# Designing a two-helix minibinder against a cupin from Frankiaceae

The target is a cupin from Frankiaceae, a member of a protein family built around a small β-barrel; the sequence shown may be only one domain of it.

Target sequence: MRPFHTTSGTAGGGPRTAPAGRPAPVPLATAATTGGSYGLLRVRLLPADEAPYLIHHGEDRSFVVLDGRMRVEAASRHFTAATGDLVFVPRDRPHRCLALDGPADVLMLFTPGGAEGLYLALWPPGHDADLIAPLSAEYNVDVLVQSGEAPDEPGSG

The binder is a 72-residue minibinder, and this is the design that serves as the first reference.

Starting binder sequence: SSDSDEDDKMAKKLEAGIELVKILISILSEVYKEYKDAGNEEKAKALKNLIEALEELLEELEKRLKEIEEKQ

Here is the predicted structure of the unmutated complex.
Amino acid sequence: MRPFHTTSGTAGGGPRTAPAGRPAPVPLATAATTGGSYGLLRVRLLPADEAPYLIHHGEDRSFVVLDGRMRVEAASRHFTAATGDLVFVPRDRPHRCLALDGPADVLMLFTPGGAEGLYLALWPPGHDADLIAPLSAEYNVDVLVQSGEAPDEPGSG
Amino acid sequence: SSDSDEDDKMAKKLEAGIELVKILISILSEVYKEYKDAGNEEKAKALKNLIEALEELLEELEKRLKEIEEKQ
Repeated sequence: MRPFHTTSGTAGGGPRTAPAGRPAPVPLATAATTGGSYGLLRVRLLPADEAPYLIHHGEDRSFVVLDGRMRVEAASRHFTAATGDLVFVPRDRPHRCLALDGPADVLMLFTPGGAEGLYLALWPPGHDADLIAPLSAEYNVDVLVQSGEAPDEPGSG
Repeated sequence: SSDSDEDDKMAKKLEAGIELVKILISILSEVYKEYKDAGNEEKAKALKNLIEALEELLEELEKRLKEIEEKQ
């Protein structure tokens, strides 16, 4: 009759890395289970998430929207993806993804795998930069420390 | 066969891609059923369209893998 479960230890996150009651990412596949070929997470994004801009240097990212709407911001452009849409973000491109209007239920794909570990450790988005940056660097991911604005193109001035 | 190392690398990439596409179809099919059961025909149709596109991709990937394996 009792529900269970437990988490043993705290890998990559203390109480400040996830608000109480917020679902953690579900690892559907990881580099460990795919021989490095890909990683796949199911996540829930909220409009209130304060996702930083990230640059994944080691892998491309793809997103499949299962429910809701997701705003994708890349460089100085943005667009909306909705249920049934697939989004591709090549490596080395600054981007962030935010739920729009309500929760969004999304698959995050990493090709090749590995960097999904960062998201498993530091969910949900919006952690302090001094918590994010050291760990993200170990995953070859840069965190752009700015709030709410897309990075400018080189050569502005 | 020639260039067996490159064929092996391609076959492993195709196998990984096939596994990934199958997982995506499985997840999307479950969500599709949820929308159908809830009567949300518009979202169900959007997911069905994506599932069908992925099923076509899966057939192409499996064909490519079979062609590589038959060279050996």

The site on the target is mostly a greasy strand surface: Leu28, Ala29, Leu40, Val64, Val65, Leu66, Leu107 and Leu109, with Gly84 alongside. Two charged strand residues, Arg42 and Asp67, interrupt it, and loop residues Ser37, Tyr38 and Thr83 complete it.

Two binder helices cover this surface. On helix 1, Leu20 rests against target Tyr38 and Leu109, Leu24 against Leu40, and Ile27 against Leu28 and Leu107, while Tyr35 hydrogen-bonds to Asp67. On helix 2, Lys43 forms a salt bridge with Asp67 and also contacts Thr83, which Leu47 covers too; Leu50 sits on Gly84.

Every structure here is modelled, and every change in binding is a model's estimate from those predicted interfaces, not a measurement.

## 1. Mutant p.Leu24Ile

p.Leu24Ile: essentially no change in predicted binding. The reference stays as it was. Binder residue 24, on helix 1, lies over target Leu40. Leucine makes firm contact there; isoleucine touches Leu40 and Leu107 only lightly. The two side chains are equally greasy and similar in size, which probably explains why the swap costs so little.

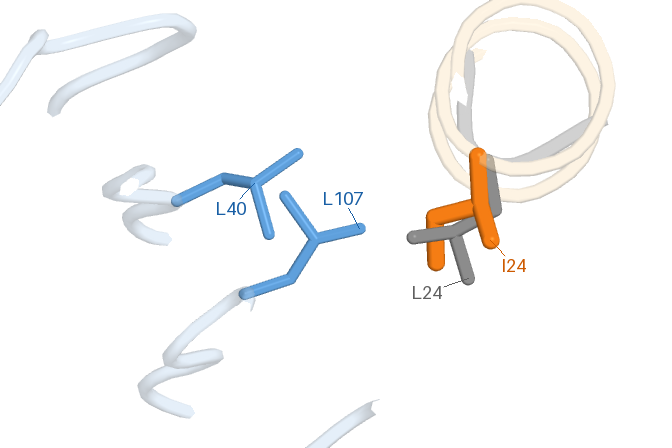
Close-up of p.Leu24Ile, with the old side chain in gray, the new one in orange, and target residues Leu40 and Leu107 in blue. Throughout, dashed lines are the polar contacts of just the one model drawn; the text follows the consensus of the predictions, so the two can differ.

## 2. Mutant p.Leu20Lys

Status of p.Leu20Lys: predicted affinity diminished versus the reference, which is kept. Leu20, on helix 1 of the binder, nestles against target Tyr38 and Leu109. The model cannot place Lys20 reliably, so its new contacts are unknown. A likely reason for the loss is that a positive charge is a poor replacement for a greasy side chain beside Leu109.

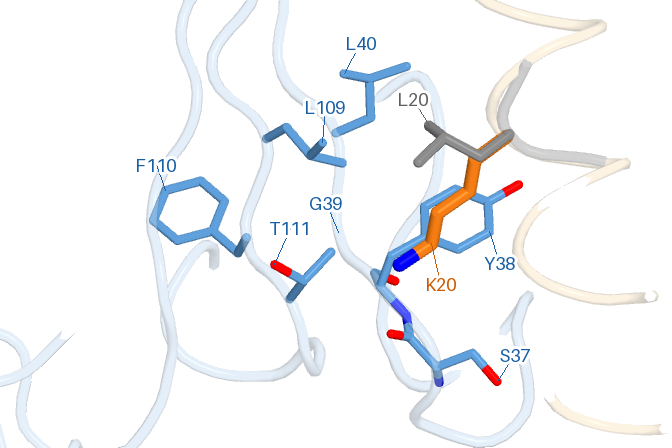
Close-up of p.Leu20Lys, the variant laid onto the earlier design's pose, with target residues Tyr38, Leu40 and Leu109 among those drawn.

## 3. Mutant p.Leu20Thr with p.Tyr35Phe

The binder with p.Leu20Thr and p.Tyr35Phe underperforms the reference in the prediction, so neither swap is kept. The first removes Leu20's contacts with target Tyr38 and Leu109; the second removes the hydroxyl through which Tyr35 hydrogen-bonds to target Asp67. Neither new side chain is placed with confidence. Threonine is smaller and more polar than leucine, which may hurt, but this pair alone cannot say which swap is responsible.

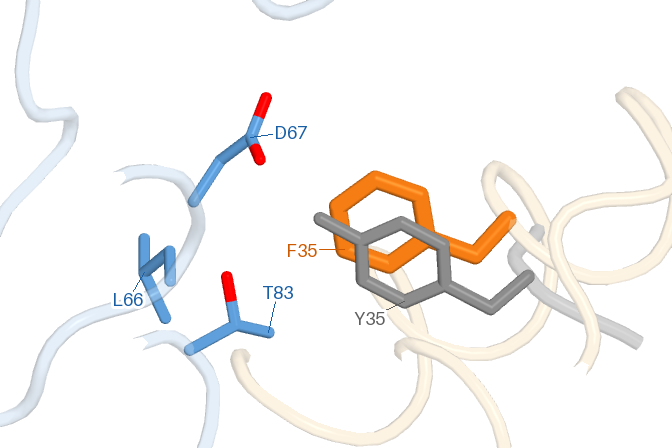
Close-up of p.Tyr35Phe, with target residues Leu66, Asp67 and Thr83 drawn.

## 4. Mutant p.Tyr35Phe

Bearing the p.Tyr35Phe substitution alone, the binder is predicted to bind the target far more strongly. It becomes the new reference, with Phe35 in place. Near the end of helix 1, the residue gives up its hydrogen bond to target Asp67 but still lies against it, and now also reaches Thr83. That extra contact may contribute, though the contacts do not fully explain so large a gain. The result also points to Thr20 as the probable weak point of the preceding pair.

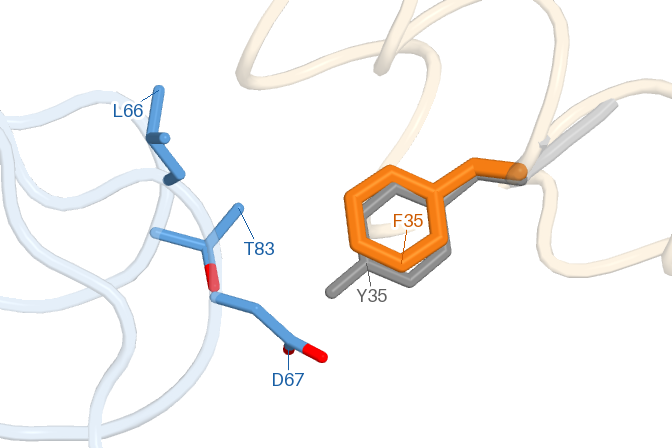
Close-up of p.Tyr35Phe as a single swap, with target residues Leu66, Asp67 and Thr83 drawn.

## 5. Mutant p.Ile27Phe

p.Ile27Phe: a far worse binder, by prediction. The reference is unchanged. Ile27 sits mid-helix 1, and in the current reference it presses on target Leu66 and Leu107. Phe27 has no dependable placement in the model. Phenylalanine is just as greasy, so polarity is not the issue; its larger ring may simply not fit in the space isoleucine fills.

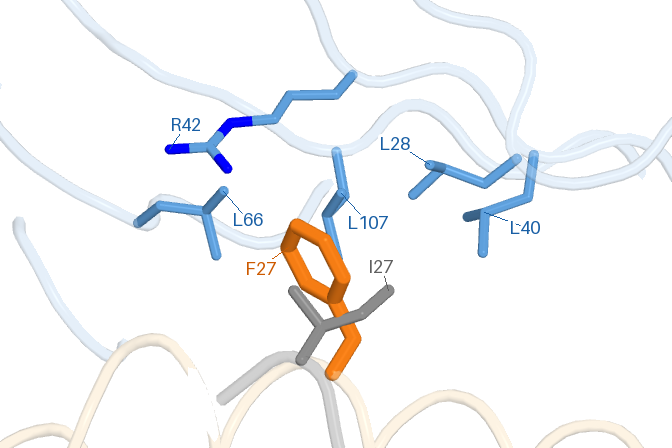
Close-up of p.Ile27Phe, with target residues Leu28, Leu40, Arg42, Leu66 and Leu107 drawn.

## 6. Mutant p.Phe35Leu

Status of p.Phe35Leu: predicted affinity diminished versus the reference, which retains Phe35. The phenylalanine lies against target Asp67 and Thr83. Leucine loses both contacts and only grazes Leu66. It is greasy too, so the likely shortfall is the missing aromatic ring, with its broader surface.

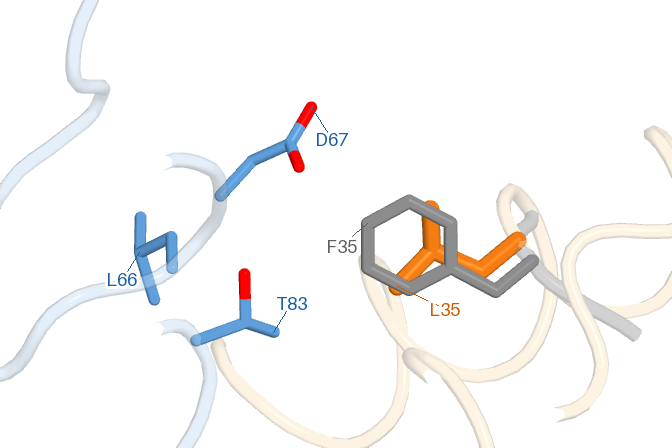
Close-up of p.Phe35Leu, with target residues Leu66, Asp67 and Thr83 drawn.

## 7. Mutant p.Glu19Thr with p.Leu50Lys

The binder with p.Glu19Thr and p.Leu50Lys falls far short of the reference in the prediction, and both swaps are dropped. Glu19, on helix 1, has only a faint contact with target Tyr38, whereas Leu50, on helix 2, rests on Gly84. Neither replacement is positioned confidently. Putting a charge where leucine sat is the more suspect change, but the pair does not separate the two effects.

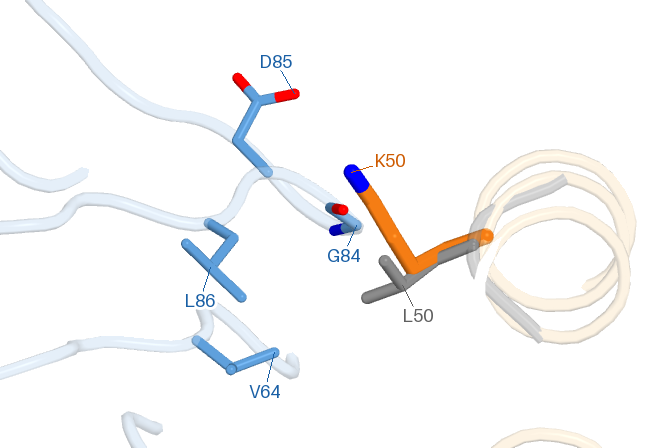
Close-up of p.Leu50Lys, with target residues Val64, Gly84, Asp85 and Leu86 drawn.

## 8. Mutant p.Leu54Phe

Bearing the p.Leu54Phe substitution, the binder is predicted to bind the target more strongly, and Phe54 joins Phe35 in the new reference. Residue 54 is on helix 2, beyond the contact surface: neither the leucine nor the phenylalanine has a steady contact with the target. The contacts therefore do not explain the gain. Any benefit would have to be indirect, perhaps through the binder's own packing.

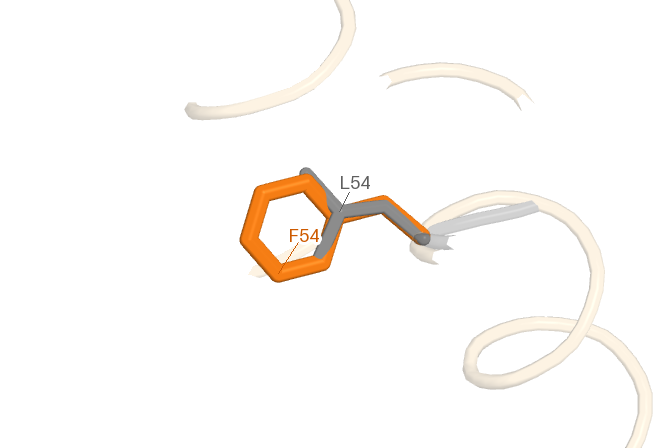
Close-up of p.Leu54Phe, the old binder laid onto the new pose, with no target residue close enough to be drawn.

## 9. Mutant p.Phe35His

p.Phe35His: about the same predicted binding. The reference keeps Phe35. The histidine stays against target Asp67 and loses Thr83, but its side chain gains a hydrogen bond to the backbone of Leu66. Histidine is also aromatic, so the ring, together with the new hydrogen bond, plausibly offsets the lost contact.

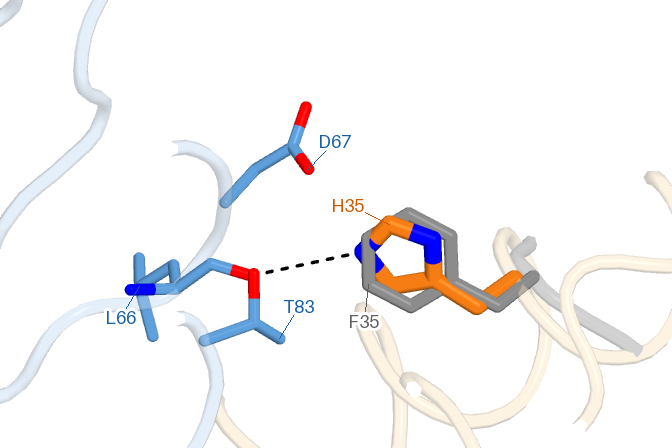
Close-up of p.Phe35His, with target residues Leu66, Asp67 and Thr83 drawn.

## 10. Mutant p.Val31Leu with p.Glu34Ala

Status of p.Val31Leu with p.Glu34Ala: predicted affinity strongly diminished versus the reference, which stands. Both residues are on helix 1. Val31 lightly touches target Arg42 and Leu66, and Leu31 makes firmer contact with Leu66. Residue 34 has no steady target contact before or after. On contacts alone this should not be a large loss, so the cause remains unexplained, as does each swap's share of it.

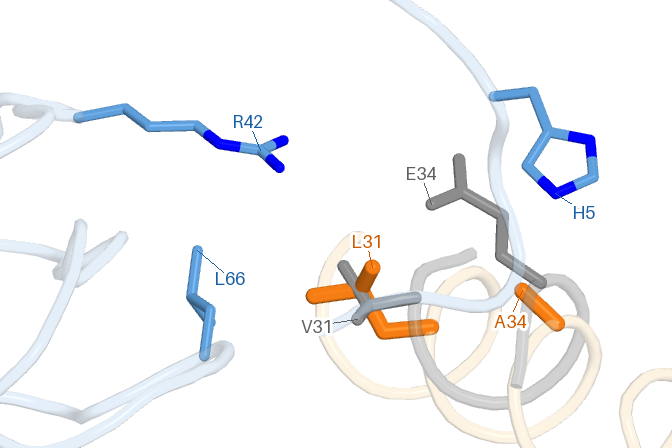
Close-up of p.Val31Leu and p.Glu34Ala, with target residues His5, Arg42 and Leu66 drawn.

## 11. Mutant p.Ala46Asn with p.Leu47Gln

The binder with p.Ala46Asn and p.Leu47Gln is far weaker than the reference in the prediction, and neither swap is retained. These neighbours on helix 2 face the target's Thr83 loop: Ala46 brushes Thr83 and Gly84, and Leu47 covers Thr83. Neither new side chain has a reliable position. Two polar amides replacing greasy side chains probably weaken this patch, though the blame cannot be divided.

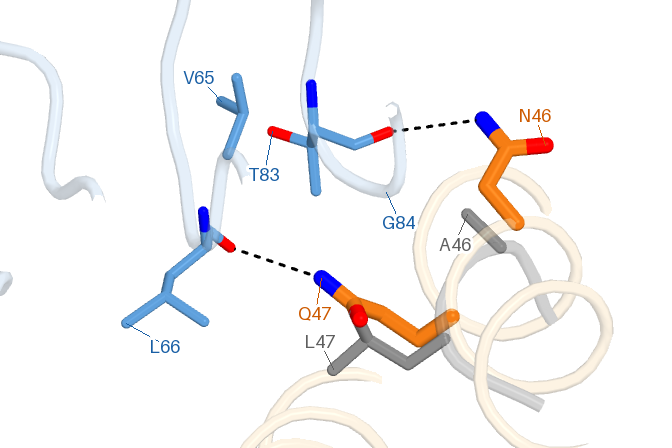
Close-up of p.Leu47Gln and p.Ala46Asn, with target residues Val65, Leu66, Thr83 and Gly84 drawn.

## 12. Mutant p.Ala38Asn with p.Leu47Asn

Bearing the p.Ala38Asn and p.Leu47Asn substitutions, the binder is predicted to bind the target far less strongly, and the reference holds. Residue 38, on helix 1, has no steady target contact in either form. At position 47, leucine's contact with target Thr83 gives way to a faint touch on Leu66. The loss of a greasy side chain at 47 is the likelier cause, but it is not isolated here.

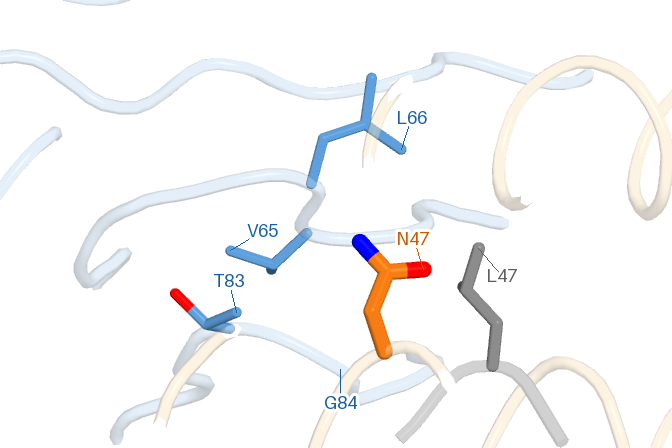
Close-up of p.Leu47Asn, with target residues Val65, Leu66, Thr83 and Gly84 drawn.

## 13. Mutant p.Leu20Arg

p.Leu20Arg: a far worse binder, as modelled. Leu20 remains in the reference, against target Tyr38 and Leu109. Arg20 cannot be placed with confidence. As with lysine at this position, a positive charge probably suits these surroundings badly.

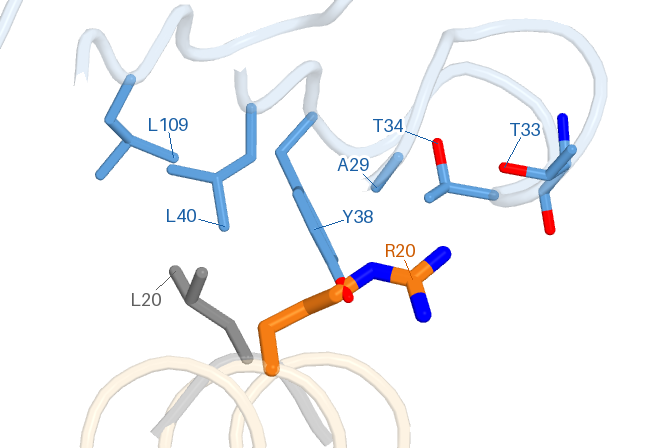
Close-up of p.Leu20Arg, the variant laid onto the earlier design's pose, with target residues Ala29, Tyr38, Leu40 and Leu109 among those drawn.

## 14. Mutant p.Glu34Asp

Status of p.Glu34Asp: predicted affinity retained from the reference, which is left unchanged. Residue 34 of helix 1 has no steady target contact as glutamate or as aspartate. The swap also preserves the negative charge, so a neutral result is unsurprising.

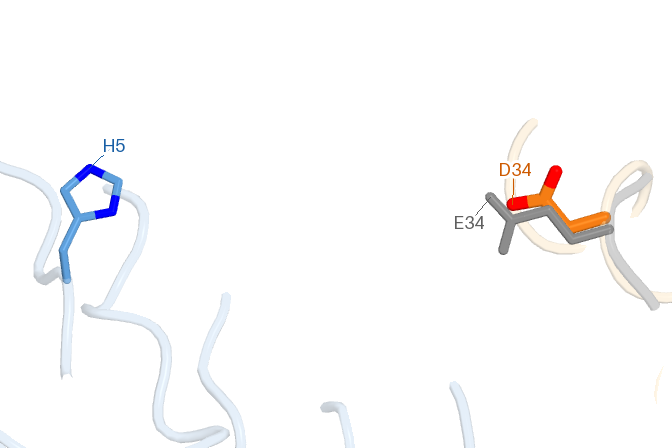
Close-up of p.Glu34Asp, with target residue His5 drawn.

## 15. Mutant p.Ile27Ala

The binder with p.Ile27Ala falls far below the reference in the prediction, and Ile27 stays. The isoleucine contacts target Leu28, Leu66 and Leu107; alanine keeps only Leu107. The binder's own Leu28 picks up a contact with target Leu66, which evidently does not compensate in the model. Alanine is probably too small here, just as phenylalanine may be too large.

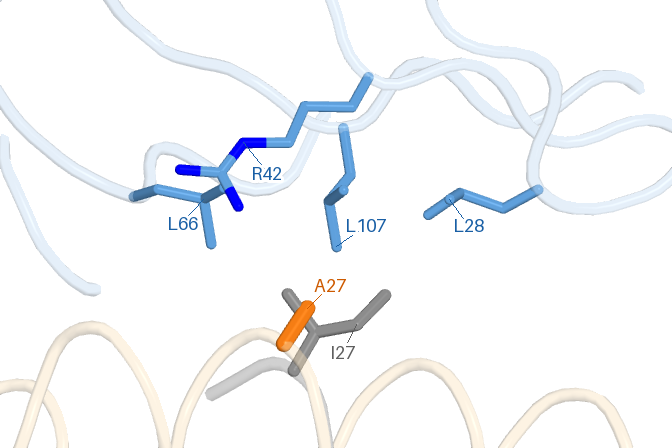
Close-up of p.Ile27Ala, with target residues Leu28, Arg42, Leu66 and Leu107 drawn.

## 16. Mutant p.Leu50His

Bearing the p.Leu50His substitution, the binder is predicted to bind the target far less strongly, so Leu50 is kept. On helix 2, the histidine still lies on target Gly84, and its side chain adds a hydrogen bond to that residue's backbone. The contact list alone would not forecast a loss. One plausible reason is that a polar ring is costlier to bury here than leucine.

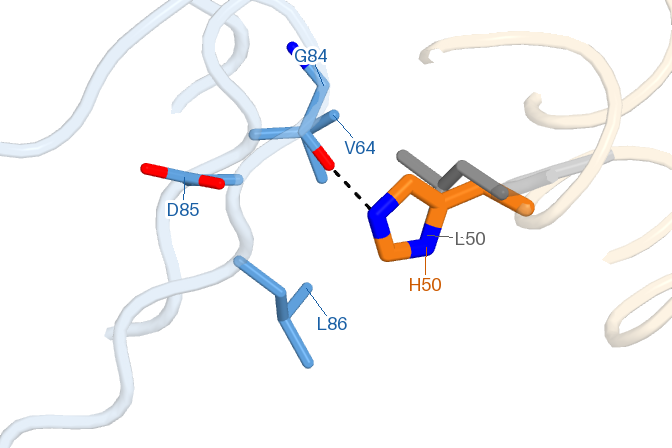
Close-up of p.Leu50His, with target residues Val64, Gly84, Asp85 and Leu86 drawn.

## 17. Mutant p.Glu19Ser with p.Ile23Leu

p.Glu19Ser with p.Ile23Leu: a better binder, by prediction. Both swaps enter the reference. On helix 1, Ser19 hydrogen-bonds to target Tyr38, which Glu19 only grazed, and Leu23 settles firmly on Leu40, where Ile23 made slight contact. Ile27 loses its contact with Leu66. The two new contacts plausibly outweigh that loss, but the swaps are not tested apart.

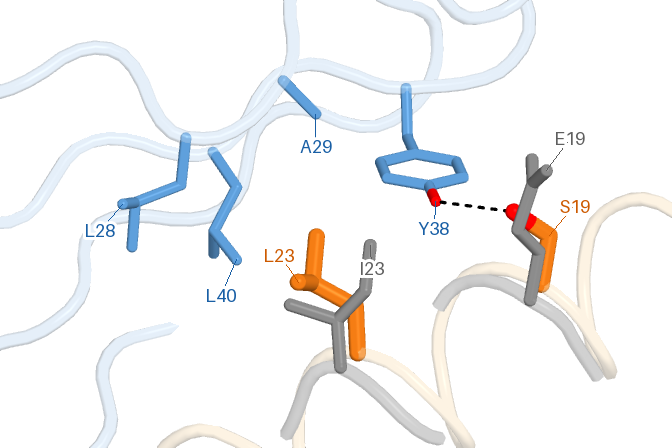
Close-up of p.Ile23Leu and p.Glu19Ser, with target residues Leu28, Ala29, Tyr38 and Leu40 drawn.

## The final design

The last reference is the best design overall, with predicted binding far stronger than the start. It carries p.Glu19Ser, p.Ile23Leu, p.Tyr35Phe and p.Leu54Phe.

Final binder sequence: SSDSDEDDKMAKKLEAGISLVKLLISILSEVYKEFKDAGNEEKAKALKNLIEAFEELLEELEKRLKEIEEKQ

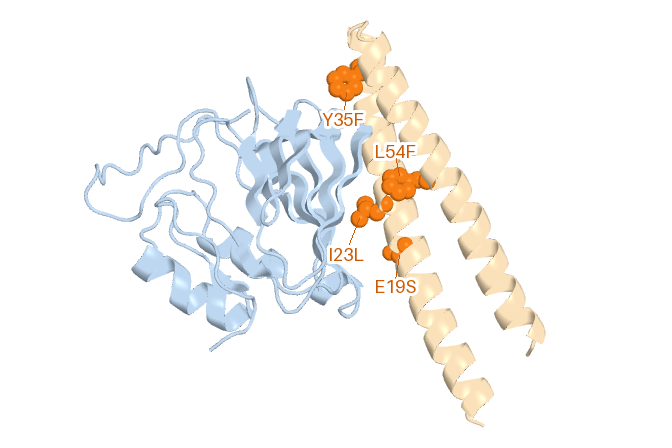
The whole final complex, target in pale blue and binder in pale orange, with the side chains that differ from the start shown as orange spheres.

## What this target wants from a binder

The predictions favor a greasy, well-fitted helix 1. Position 20 calls for leucine against target Tyr38 and Leu109: lysine and arginine both lose, and threonine probably does too. Position 27 wants isoleucine, since both a larger and a smaller side chain cost heavily. Position 24 accepts leucine or isoleucine over Leu40. Serine at 19 and leucine at 23 help as a pair, with no evidence for either alone.

Position 35, beside Asp67, favors an aromatic ring. Phenylalanine and histidine score alike, while leucine is worse and tyrosine, despite its hydrogen bond, far worse than phenylalanine.

On helix 2, leucine at 50 suits Gly84; histidine fails alone, and lysine fails in a pair. Leucine at 47 over Thr83 looks important, though its polar replacements were tried only alongside other swaps. Lys43 keeps its salt bridge with Asp67 throughout the starting and final models, but is never tested. Phenylalanine at 54 helps without touching the target.

What to avoid, then, is charge or polarity in place of the central leucines, and any assumption that one more hydrogen bond or a firmer contact must improve binding. Tyr35, His50 and the Leu31 pair all argue against that in the model.